# Tuning an antibody Fv against TsaE

The surface covered by this antibody Fv combined a short helix, neighboring loops and parts of several strands, and it offered charged side chains, an aromatic ring and exposed backbone. It belonged to the bacterial tRNA threonylcarbamoyladenosine biosynthesis protein TsaE. All structures and outcomes described here came from computation, and none was measured in the laboratory.

Target sequence: MTASEVYETASPEATEALGEALSKGFKSGDVIALIGELGAGKTCFVRGAAKGIGAVSRVKSPSFTLVNIYEGGKFALYHLDLYRLSNADEFYNAGLEEYVYARGVCVIEWADKVPALLKDCGVVIRFTHSGEKERVITVERRDE

Starting Fv: VH: QVQLQQSGAELVKPGASVKLSCKASGYTSTDYNMNWVRQRPEQGLEWIGWIYFPKGVPQYNEKFKGKATLTTDTSSSTAYMQLSRLTSEDSAVYFCARQPRSDVILYWGQGTLVTVSA VL: DIVMTQSPATLSVTPGDRVSLSCRASQSVFLNLHWYQQKSHESPRLLIKYADELQSGIPSRFSGSGSGSDFTLSINSVEPEDVGVYYCQNDLGLPSTFGAGTKLELK

Co-folded model of the target and the binder:
């Protein structure tokens, strides 16, 4: 069963604020997919989410430039951006599963690049344009 | 009721390897991490690592990298831990402990005693 | 590693006593602190998760409090079956770490 909520935002700042608000409900072990076109607000959402969990620093993984690690908050937040992947095999060959199933929360931009991964995402958030700065953000939560 | 059944006690010589098993039954989901925890005599509990059961993706305490190797067999609902190059410091009870992905450790196995003796 | 320090190491009690067990983290773990009980010759058992959430099936005489780096497990009226060792666990960092335990024993 799936619960769905729809949000509308009129600016990048509002999208960031939404990320901050929703992240207060994240729990360690959550895997969250962010799906949408380039520039649709996914990274703004992640910045808000990091703020909402109280993160105080952001570092890139020393081994993988696709991964940002937000630390100092109530759990680690792993931000994976899969935009540059050509196929699912690159995800597995790079060893990125380590971050998906790590202790903390994993937020994955362009998760649909790895279709098998989407079934492991308990939350799927879709970003669509509704105007130049306006977005429709749909949050689907999966009951298992 | 979830139950974790661990393999029997092991008596091994220094330098050997041993593979411990932990079989789950009574579960409603495979969406969990299996933790492994060592308890040496009078030294409390040490977290060795965990493995995400459906995908076999482990994460280790750095102290145990190279010592412990975690694997899973989803068809038999069994998690495994291989301990390599055993020494007397590895003599302990080893627990498996099941943790739903978005929760804490809820269920513990009975423990497997490993004794390393010359 | 985040070091978890439990005190006292041993606590001798009489049934009916109210007791408090301390667990301190070397840095903030927020609410990612869990308490386990291990009776002699048994596996650990979850008592309290996320600092203060009582696990289903655990008697209400157990309670937890604290956040950040200072945590307390309380038993408001000790019973003979509460004898055992109590461990706190940090579940925030890598690795997860346990305290050395507090042994609860009867006088």
């Amino acid at each position: 069963m799936t619960a769905s909520e729809v949000y509308e935002t009129a600016s990048p700042e509002a999208t960031e604020a939404l990320g901050e608000a929703l992240s207060k409900g994240f729990k360690s072990g959550d895997v969250i997919a962010l799906i949408g076109e380039l520039g649709a607000g996914k990274t703004c959402f992640v910045r808000g989410a990091a703020k909402g969990i109280g993160a105080v620093s952001r570092v890139k993984s020393p081994s993988f430039t696709l991964v940002n690690i937000y630390e100092g908050g109530k759990f680690a937040l792993y931000h994976l951006d899969l935009y540059r992947l050509s196929n699912a095999d690159e995800f597995y060959n790079a060893g990125l599963e380590e971050y998906v199933y790590a202790r903390g929360v994993c937020v994955i931009e362009w998760a649909d690049k790895v279709p098998a991964l989407l079934k492991d995402c308990g939350v799927v958030i879709r970003f669509t344009h509704s105007g130049e700065k306006e977005r429709v953000i749909t949050v689907e939560r999966r009951d298992e | 009721q979830v139950q974790l059944q661990q393999s029997g006690a092991e008596l091994v010589k220094p330098g050997a390897s041993v593979k411990l098993s932990c079989k789950a039954s009574g579960y409603t989901s495979t969406d969990y991490n299996m933790n492994w925890v060592r308890q040496r005599p009078e030294q409390g509990l040490e977290w060795i690592g965990w493995i995400y059961f459906p995908k076999g993706v482990p994460q280790y305490n750095e102290k145990f990298k190279g010592k412990a190797t975690l694997t899973t067999d989803t068809s038999s609902s069994t998690a495994y831990m291989q301990l390599s190059r055993l020494t007397s410091e590895d003599s302990a009870v080893y627990f498996c402990a099941r943790q739903p992905r978005s929760d804490v450790i809820l269920y513990w196995g009975q423990g497997t005693l490993v004794t390393v003796s010359a | 590693d985040i070091v978890m320090t439990q005190s006292p190491a041993t606590l001798s009690v009489t049934p009916g006593d109210r007791v408090s067990l301390s667990c301190r983290a070397s840095q903030s773990v927020f609410l990612n602190l869990h308490w386990y009980q291990q009776k002699s010759h048994e596996s650990p058992r979850l008592l309290i998760k996320y600092a203060d959430e009582l696990q289903s099936g655990i008697p209400s005489r157990f309670s937890g409090s604290g956040s950040g780096s200072d945590f307390t497990l309380s038993i408001n009226s000790v019973e003979p079956e509460d004898v055992g060792v109590y461990y706190c666990q940090n579940d925030l960092g890598l690795p997860s770490t346990f305290g050395a335990g507090t042994k609860l024993e009867l006088k």

HC and LC denote the antibody's heavy and light chains, each numbered sequentially.

In the starting model, CDR-H2 lay against the helix: HC Tyr52, Lys55 and Val57 packed on target Tyr101, and HC Lys55 formed a salt bridge with target Asp120. HC Trp50 and LC Asp91 met target Arg103, while LC Phe30 covered the target loop from Gly72 to Lys74. This design was the first lead.

## 1. HC Ser102 to Ala, LC Asp91 to Asn

This pair of mutations was computed to be unfavorable. HC Ser102 in CDR-H3 had only grazed target Ser28, Gly29 and Asp30, whereas LC Asp91 in CDR-L3 had packed against target Arg103 and paired with its charge. The variant gave up a hydroxyl and a negative charge together and could not be placed reliably, so the cost of each remained unknown. The starting design stayed the current lead.

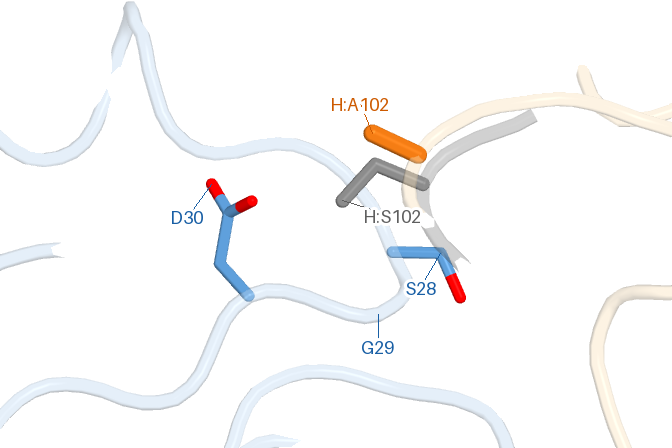
HC Ser102 to Ala is laid onto the earlier pose near target Ser28, Gly29 and Asp30, with the old side chain gray, the new one orange and target residues blue. Throughout, dashed lines are the polar contacts of just the one model drawn; the text follows the consensus of the predictions, so the two can differ.

## 2. HC Tyr52 to His, HC Val104 to Pro, LC Phe30 to Tyr, LC Asp91 to Leu

With these mutations the modelled interaction got stronger. The pose shifted, and LC Tyr30 in CDR-L1 packed on target Val56, Glu71 and Gly72, where phenylalanine had covered Gly72 to Lys74. LC Leu91 still lay against target Arg103, showing that the salt bridge was dispensable in this combination. Arginine's long aliphatic stem can suit a nonpolar neighbor. HC His52 kept the contact with target Tyr101, and HC Pro104 brushed target Arg103, where valine had made no lasting contact.

Elsewhere, HC Asn33 gained a hydrogen bond to the backbone of target Tyr101, and HC Arg101 gained bonds to target Ser28 and Gly29. HC Gln59 left target Ala102, and LC Asn32 lost its bond to the backbone of target Lys74. No single mutation could be credited, and all four were carried forward in the current lead.

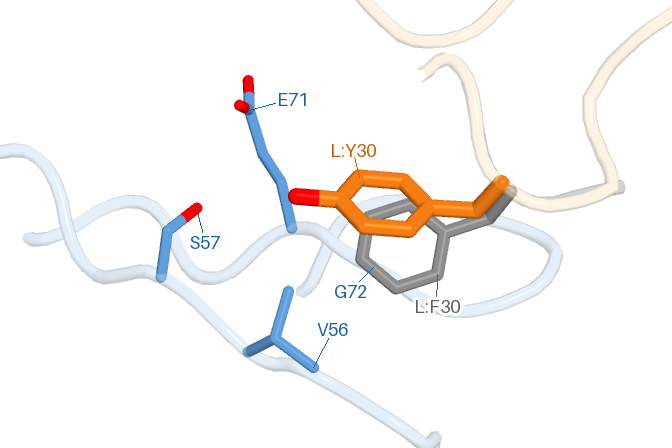
LC Phe30 to Tyr is shown by target Val56, Ser57, Glu71 and Gly72, with the old binder laid onto the new pose.

## 3. HC Asn33 to Thr, HC His52 to Tyr, LC Tyr30 to Ile, LC Leu92 to Asp

The calculation strongly disfavored this variant, which had no dependable binding geometry. LC Leu92 had packed on target Glu71, so aspartate there may have brought like charges together. Isoleucine removed the broad ring of LC Tyr30 from the same patch. The heavy-chain mutations altered both the backbone bond and the packing at target Tyr101, although tyrosine at HC 52 had been accommodated in the starting design.

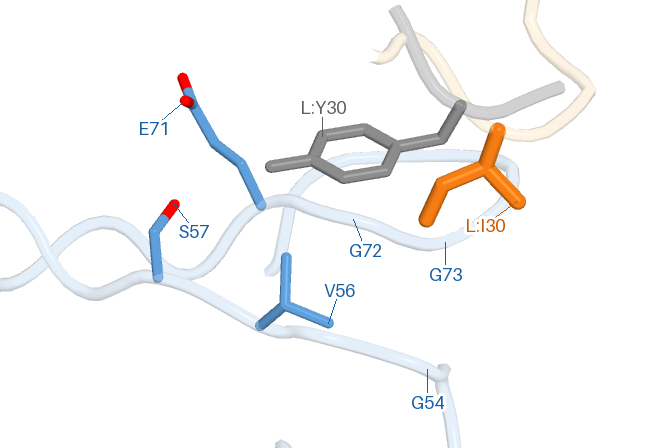
LC Tyr30 to Ile is laid onto the earlier pose near target Val56, Ser57, Glu71 and Gly72.

## 4. LC Glu53 to Trp, LC Leu91 to Val

A large predicted loss followed, and the complex could not be modelled with confidence. LC Glu53 in CDR-L2 had formed a salt bridge with target Lys74, which a neutral indole cannot reproduce. Valine is shorter than leucine and may have reached target Arg103 less well. Either change could have been responsible.

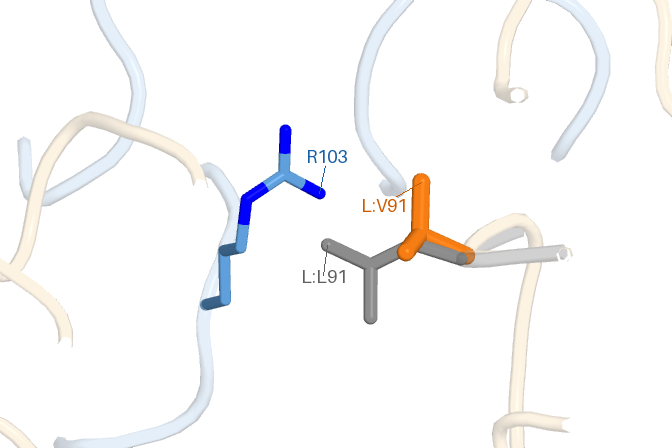
LC Leu91 to Val is laid onto the earlier pose beside target Arg103.

## 5. LC Tyr50 to Asp, LC Leu91 to Trp

This variant came out far behind in the prediction. LC Tyr50 in CDR-L2 had packed on target Lys74 and hydrogen-bonded to target Arg103. Aspartate offered a complementary charge but lacked the ring and its reach, while tryptophan may have crowded the place where LC Leu91 met target Arg103. Without a reliable pose, both explanations stayed tentative.

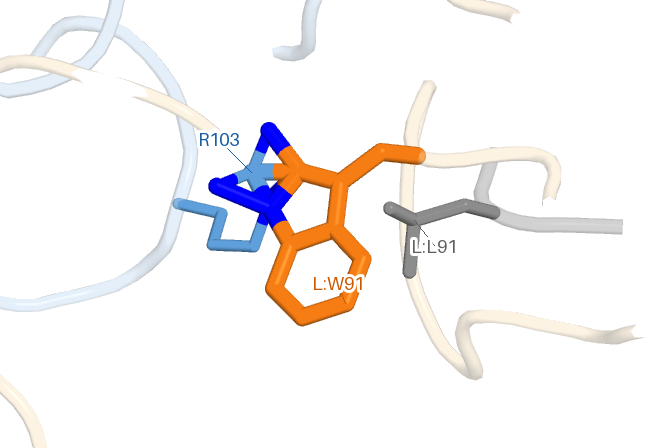
LC Leu91 to Trp is shown with target Arg103.

## 6. HC Arg101 to Lys

This single mutation was computed to be highly unfavorable, and no convincing pose emerged. In the current lead, HC Arg101 in CDR-H3 packed on target Gly29 and Tyr101, hydrogen-bonded to the backbones of target Gly29 and Val100, and bonded to target Ser28 through its own backbone. Lysine kept the charge, so charge alone appeared insufficient. The flat guanidinium group, able to donate hydrogen bonds in several directions, probably mattered.

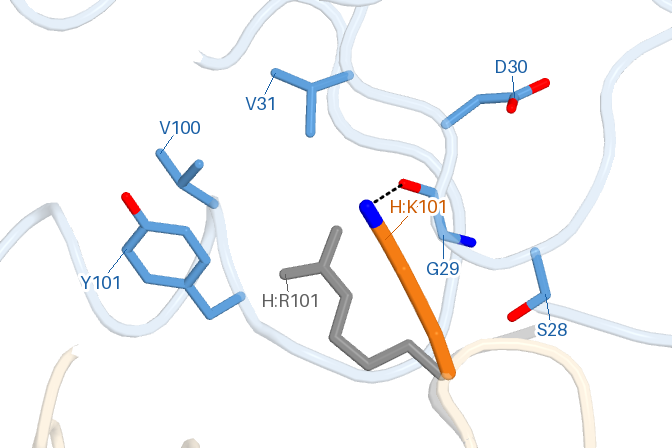
HC Arg101 to Lys is shown among target Ser28, Gly29, Val100 and Tyr101.

## 7. LC Tyr30 to Phe, LC Tyr50 to Phe

The modelled interaction got much weaker, leaving the placement of the Fv uncertain. Both rings remained and only their hydroxyls were removed. That of LC Tyr50 was the likelier loss, since this residue had hydrogen-bonded to target Arg103, whereas LC Tyr30 had supplied packing and phenylalanine had served there at the start. The pair did not separate the two effects.

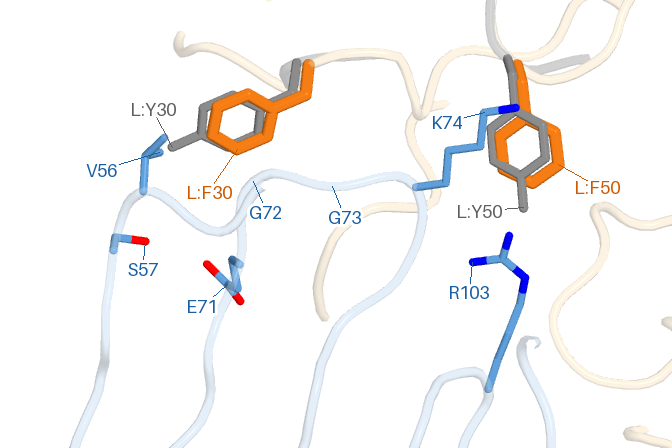
LC Tyr30 to Phe and LC Tyr50 to Phe are laid onto the earlier pose near target Val56, Glu71, Lys74 and Arg103.

## 8. HC Val57 to Ile, LC Tyr30 to Val, LC Tyr50 to Glu, LC Leu92 to Thr

Together these mutations gave a steep predicted loss and no trustworthy complex. The light-chain changes removed rings from target Glu71 and Lys74 and shortened the other side chain resting on Glu71, plausibly thinning the packing around that loop. HC Ile57 added a little bulk where valine had met target Glu97 and Tyr101, with unknown effect.

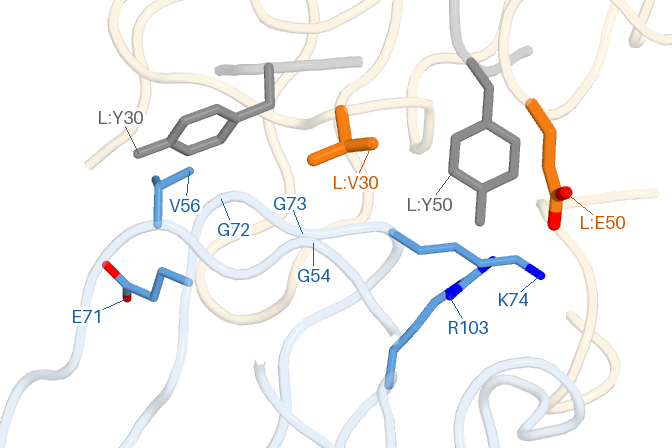
LC Tyr30 to Val and LC Tyr50 to Glu are shown near target Val56, Glu71, Lys74 and Arg103.

## 9. HC Arg101 to Leu, HC Ser102 to Met, LC Tyr50 to Gln, LC Leu92 to Tyr

The calculation heavily disfavored this combination and did not settle on a pose. Leucine could not supply the side-chain hydrogen bonds of HC Arg101, and glutamine lacked the ring that LC Tyr50 had laid on target Lys74. The other mutations put larger groups near target Ser28 and Glu71. Given variant 6, losing the arginine may have been enough.

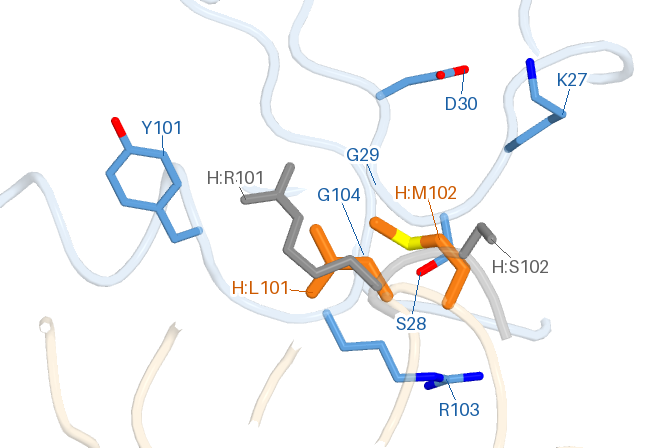
HC Arg101 to Leu and HC Ser102 to Met are laid onto the earlier pose near target Ser28, Gly29, Asp30 and Tyr101.

## 10. HC His52 to Gln, LC Tyr50 to Val

This variant fell well behind the current lead in the prediction. Glutamine removed the ring packed against target Tyr101, and valine offered neither tyrosine's broad face for target Lys74 nor a hydroxyl for target Arg103. Each half of the interface thus lost an aromatic contact, which may explain why no firm pose was found.

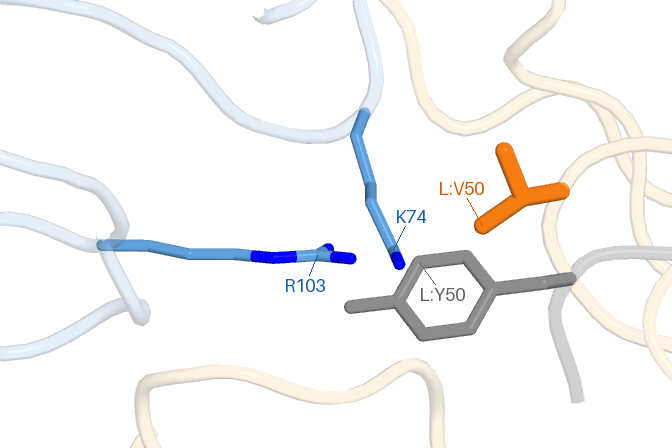
LC Tyr50 to Val is shown beside target Lys74 and Arg103.

## 11. HC Asn33 to Leu, HC Ile105 to Lys

These mutations produced a large predicted gain. HC Asn33 in CDR-H1 had hydrogen-bonded to the backbone of target Tyr101, whereas leucine packed on target Arg103. HC Arg101 also exchanged its bond to the backbone of target Gly29 for one to that of Ala102. Nonpolar packing may have suited this spot better than the amide did. Neither isoleucine nor lysine at HC 105 held a contact with the target, but an indirect contribution could not be excluded. Both mutations entered the current lead.

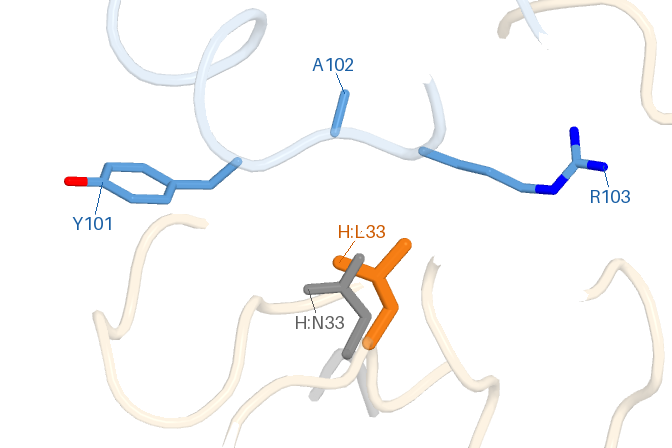
HC Asn33 to Leu is shown with target Tyr101, Ala102 and Arg103.

## 12. LC Pro95 to Arg

This mutation was favored by the calculation. Neither proline nor arginine at this CDR-L3 position made lasting contact with the target, so direct contacts did not explain the result. Other residues adjusted: HC Leu33 moved from target Arg103 to Ala102, HC Gln99 packed on target Arg103, and HC Gln59 traded packing and a backbone bond at target Glu98 for a bond to its side chain. Removing proline's constraint may have let the loops settle differently. The variant became the current lead.

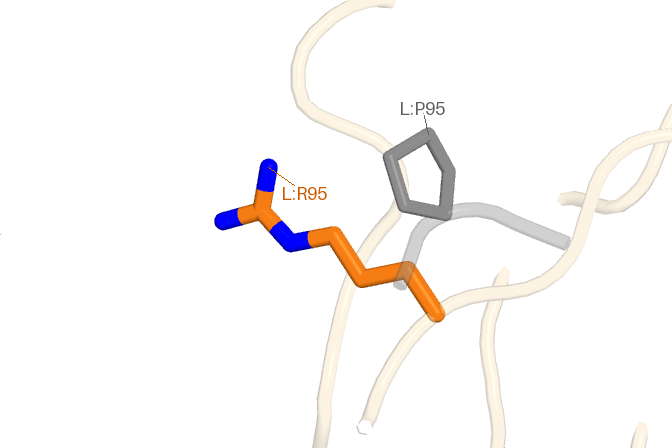
LC Pro95 to Arg is shown with no target residue near enough to be drawn.

## 13. HC Val57 to Leu, HC Pro100 to Gln, HC Arg101 to Gln, LC Leu92 to His

The modelled interaction became far weaker, and the Fv adopted a different pose. HC Gln101 bonded to the backbone of target Ala94 and packed on Leu96, away from the arginine's site between target Gly29 and Ala102. HC Leu57 met target Asn93 instead of Glu97 and Tyr101, and LC His92 engaged target Arg84 instead of Glu71. HC Gln100 lost proline's faint contact with target Arg103. The new contacts apparently did not compensate for those abandoned.

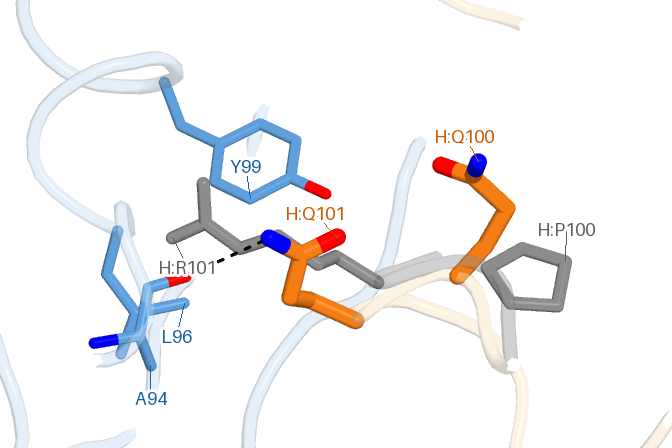
HC Arg101 to Gln and HC Pro100 to Gln are shown near target Ala94, Leu96 and Tyr99, with the old binder laid onto the new pose.

## 14. HC Arg101 to Tyr

Here the predicted loss was large, and the binding mode became indeterminate. In the current lead, HC Arg101 hydrogen-bonded to the backbones of target Val100, Tyr101 and Ala102. Tyrosine offered a flat surface, but its neutral hydroxyl could not replace that array of donors. As with lysine, the result suggested a site needing arginine's shape and hydrogen bonding together.

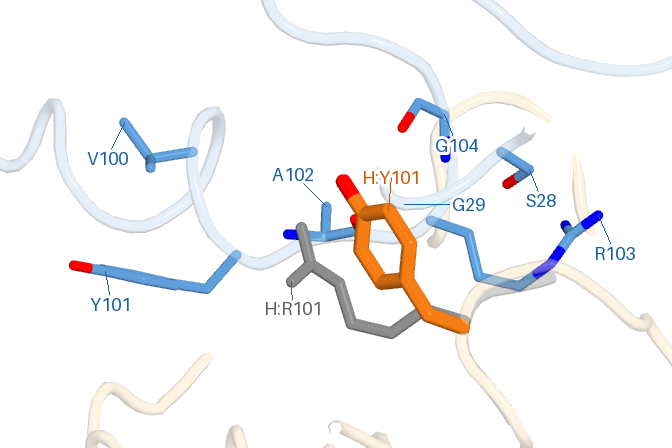
HC Arg101 to Tyr is laid onto the earlier pose among target Gly29, Val100, Tyr101 and Ala102.

## 15. HC His52 to Leu, LC Tyr50 to Asp, LC Glu53 to Asp, LC Leu92 to Phe

This set was computed to be strongly unfavorable and yielded no credible pose. LC Tyr50 had packed on target Lys74 and bonded to both its backbone and target Arg103, a span too long for aspartate. LC Asp53 kept its charge but may have fallen short of target Lys74. The remaining mutations removed a ring from target Tyr101 and added one beside target Glu71, and their shares could not be separated.

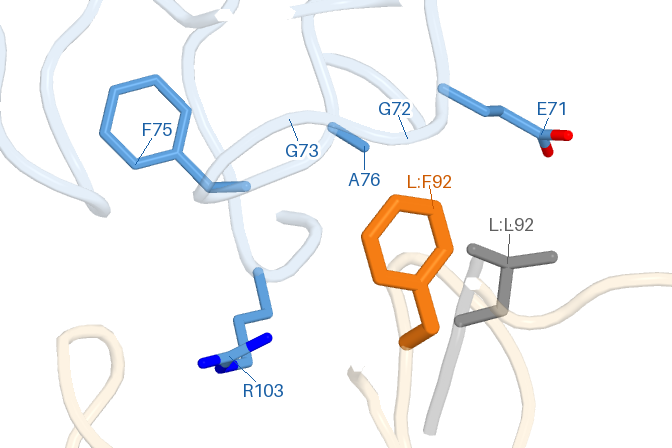
LC Leu92 to Phe is shown near target Glu71, Gly72, Phe75 and Arg103.

## The final design

Variant 12 was the best overall and came out far ahead of the start in the prediction, with a confidently modelled interface. It carried HC Leu33, His52, Pro104 and Lys105, together with LC Tyr30, Leu91 and Arg95.

Final Fv: VH: QVQLQQSGAELVKPGASVKLSCKASGYTSTDYLMNWVRQRPEQGLEWIGWIHFPKGVPQYNEKFKGKATLTTDTSSSTAYMQLSRLTSEDSAVYFCARQPRSDPKLYWGQGTLVTVSA VL: DIVMTQSPATLSVTPGDRVSLSCRASQSVYLNLHWYQQKSHESPRLLIKYADELQSGIPSRFSGSGSGSDFTLSINSVEPEDVGVYYCQNLLGLRSTFGAGTKLELK

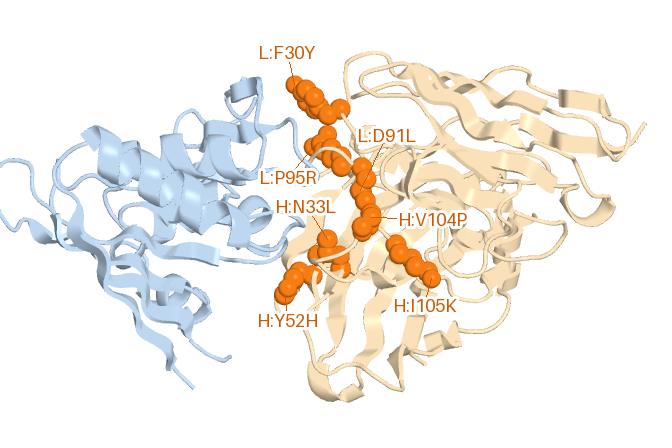
The final complex is shown with the target pale blue, the binder pale orange and side chains that differ from the start as orange spheres.

## What this target wanted from a binder

The predictions most clearly favored arginine at HC 101, bonding to the target backbone from Val100 to Ala102. Lysine and tyrosine were each disfavored there as single mutations. Around target Tyr101, the best model used a ring at HC 52, valine at HC 57 and lysine at HC 55, which also paired with target Asp120. HC Leu33 and Trp50 gave nonpolar cover to target Ala102.

On the light chain, the predictions favored Tyr50 bridging target Lys74 and Arg103, Glu53 pairing with target Lys74, and the medium-sized Leu91 against target Arg103. LC Tyr30 and Leu92 covered target Glu71, with the tyrosine also bonding to target Ser57, while LC Leu94 packed on target Tyr78, Glu98 and Tyr99. Arginine was favored over proline at LC 95, apparently indirectly.

The changes to avoid, according to the calculations, were replacing HC Arg101 and, less certainly, replacing LC Tyr50 or stripping the rings from LC 30 and HC 52. Those latter positions were only ever changed alongside others, so their individual preferences remained inferences.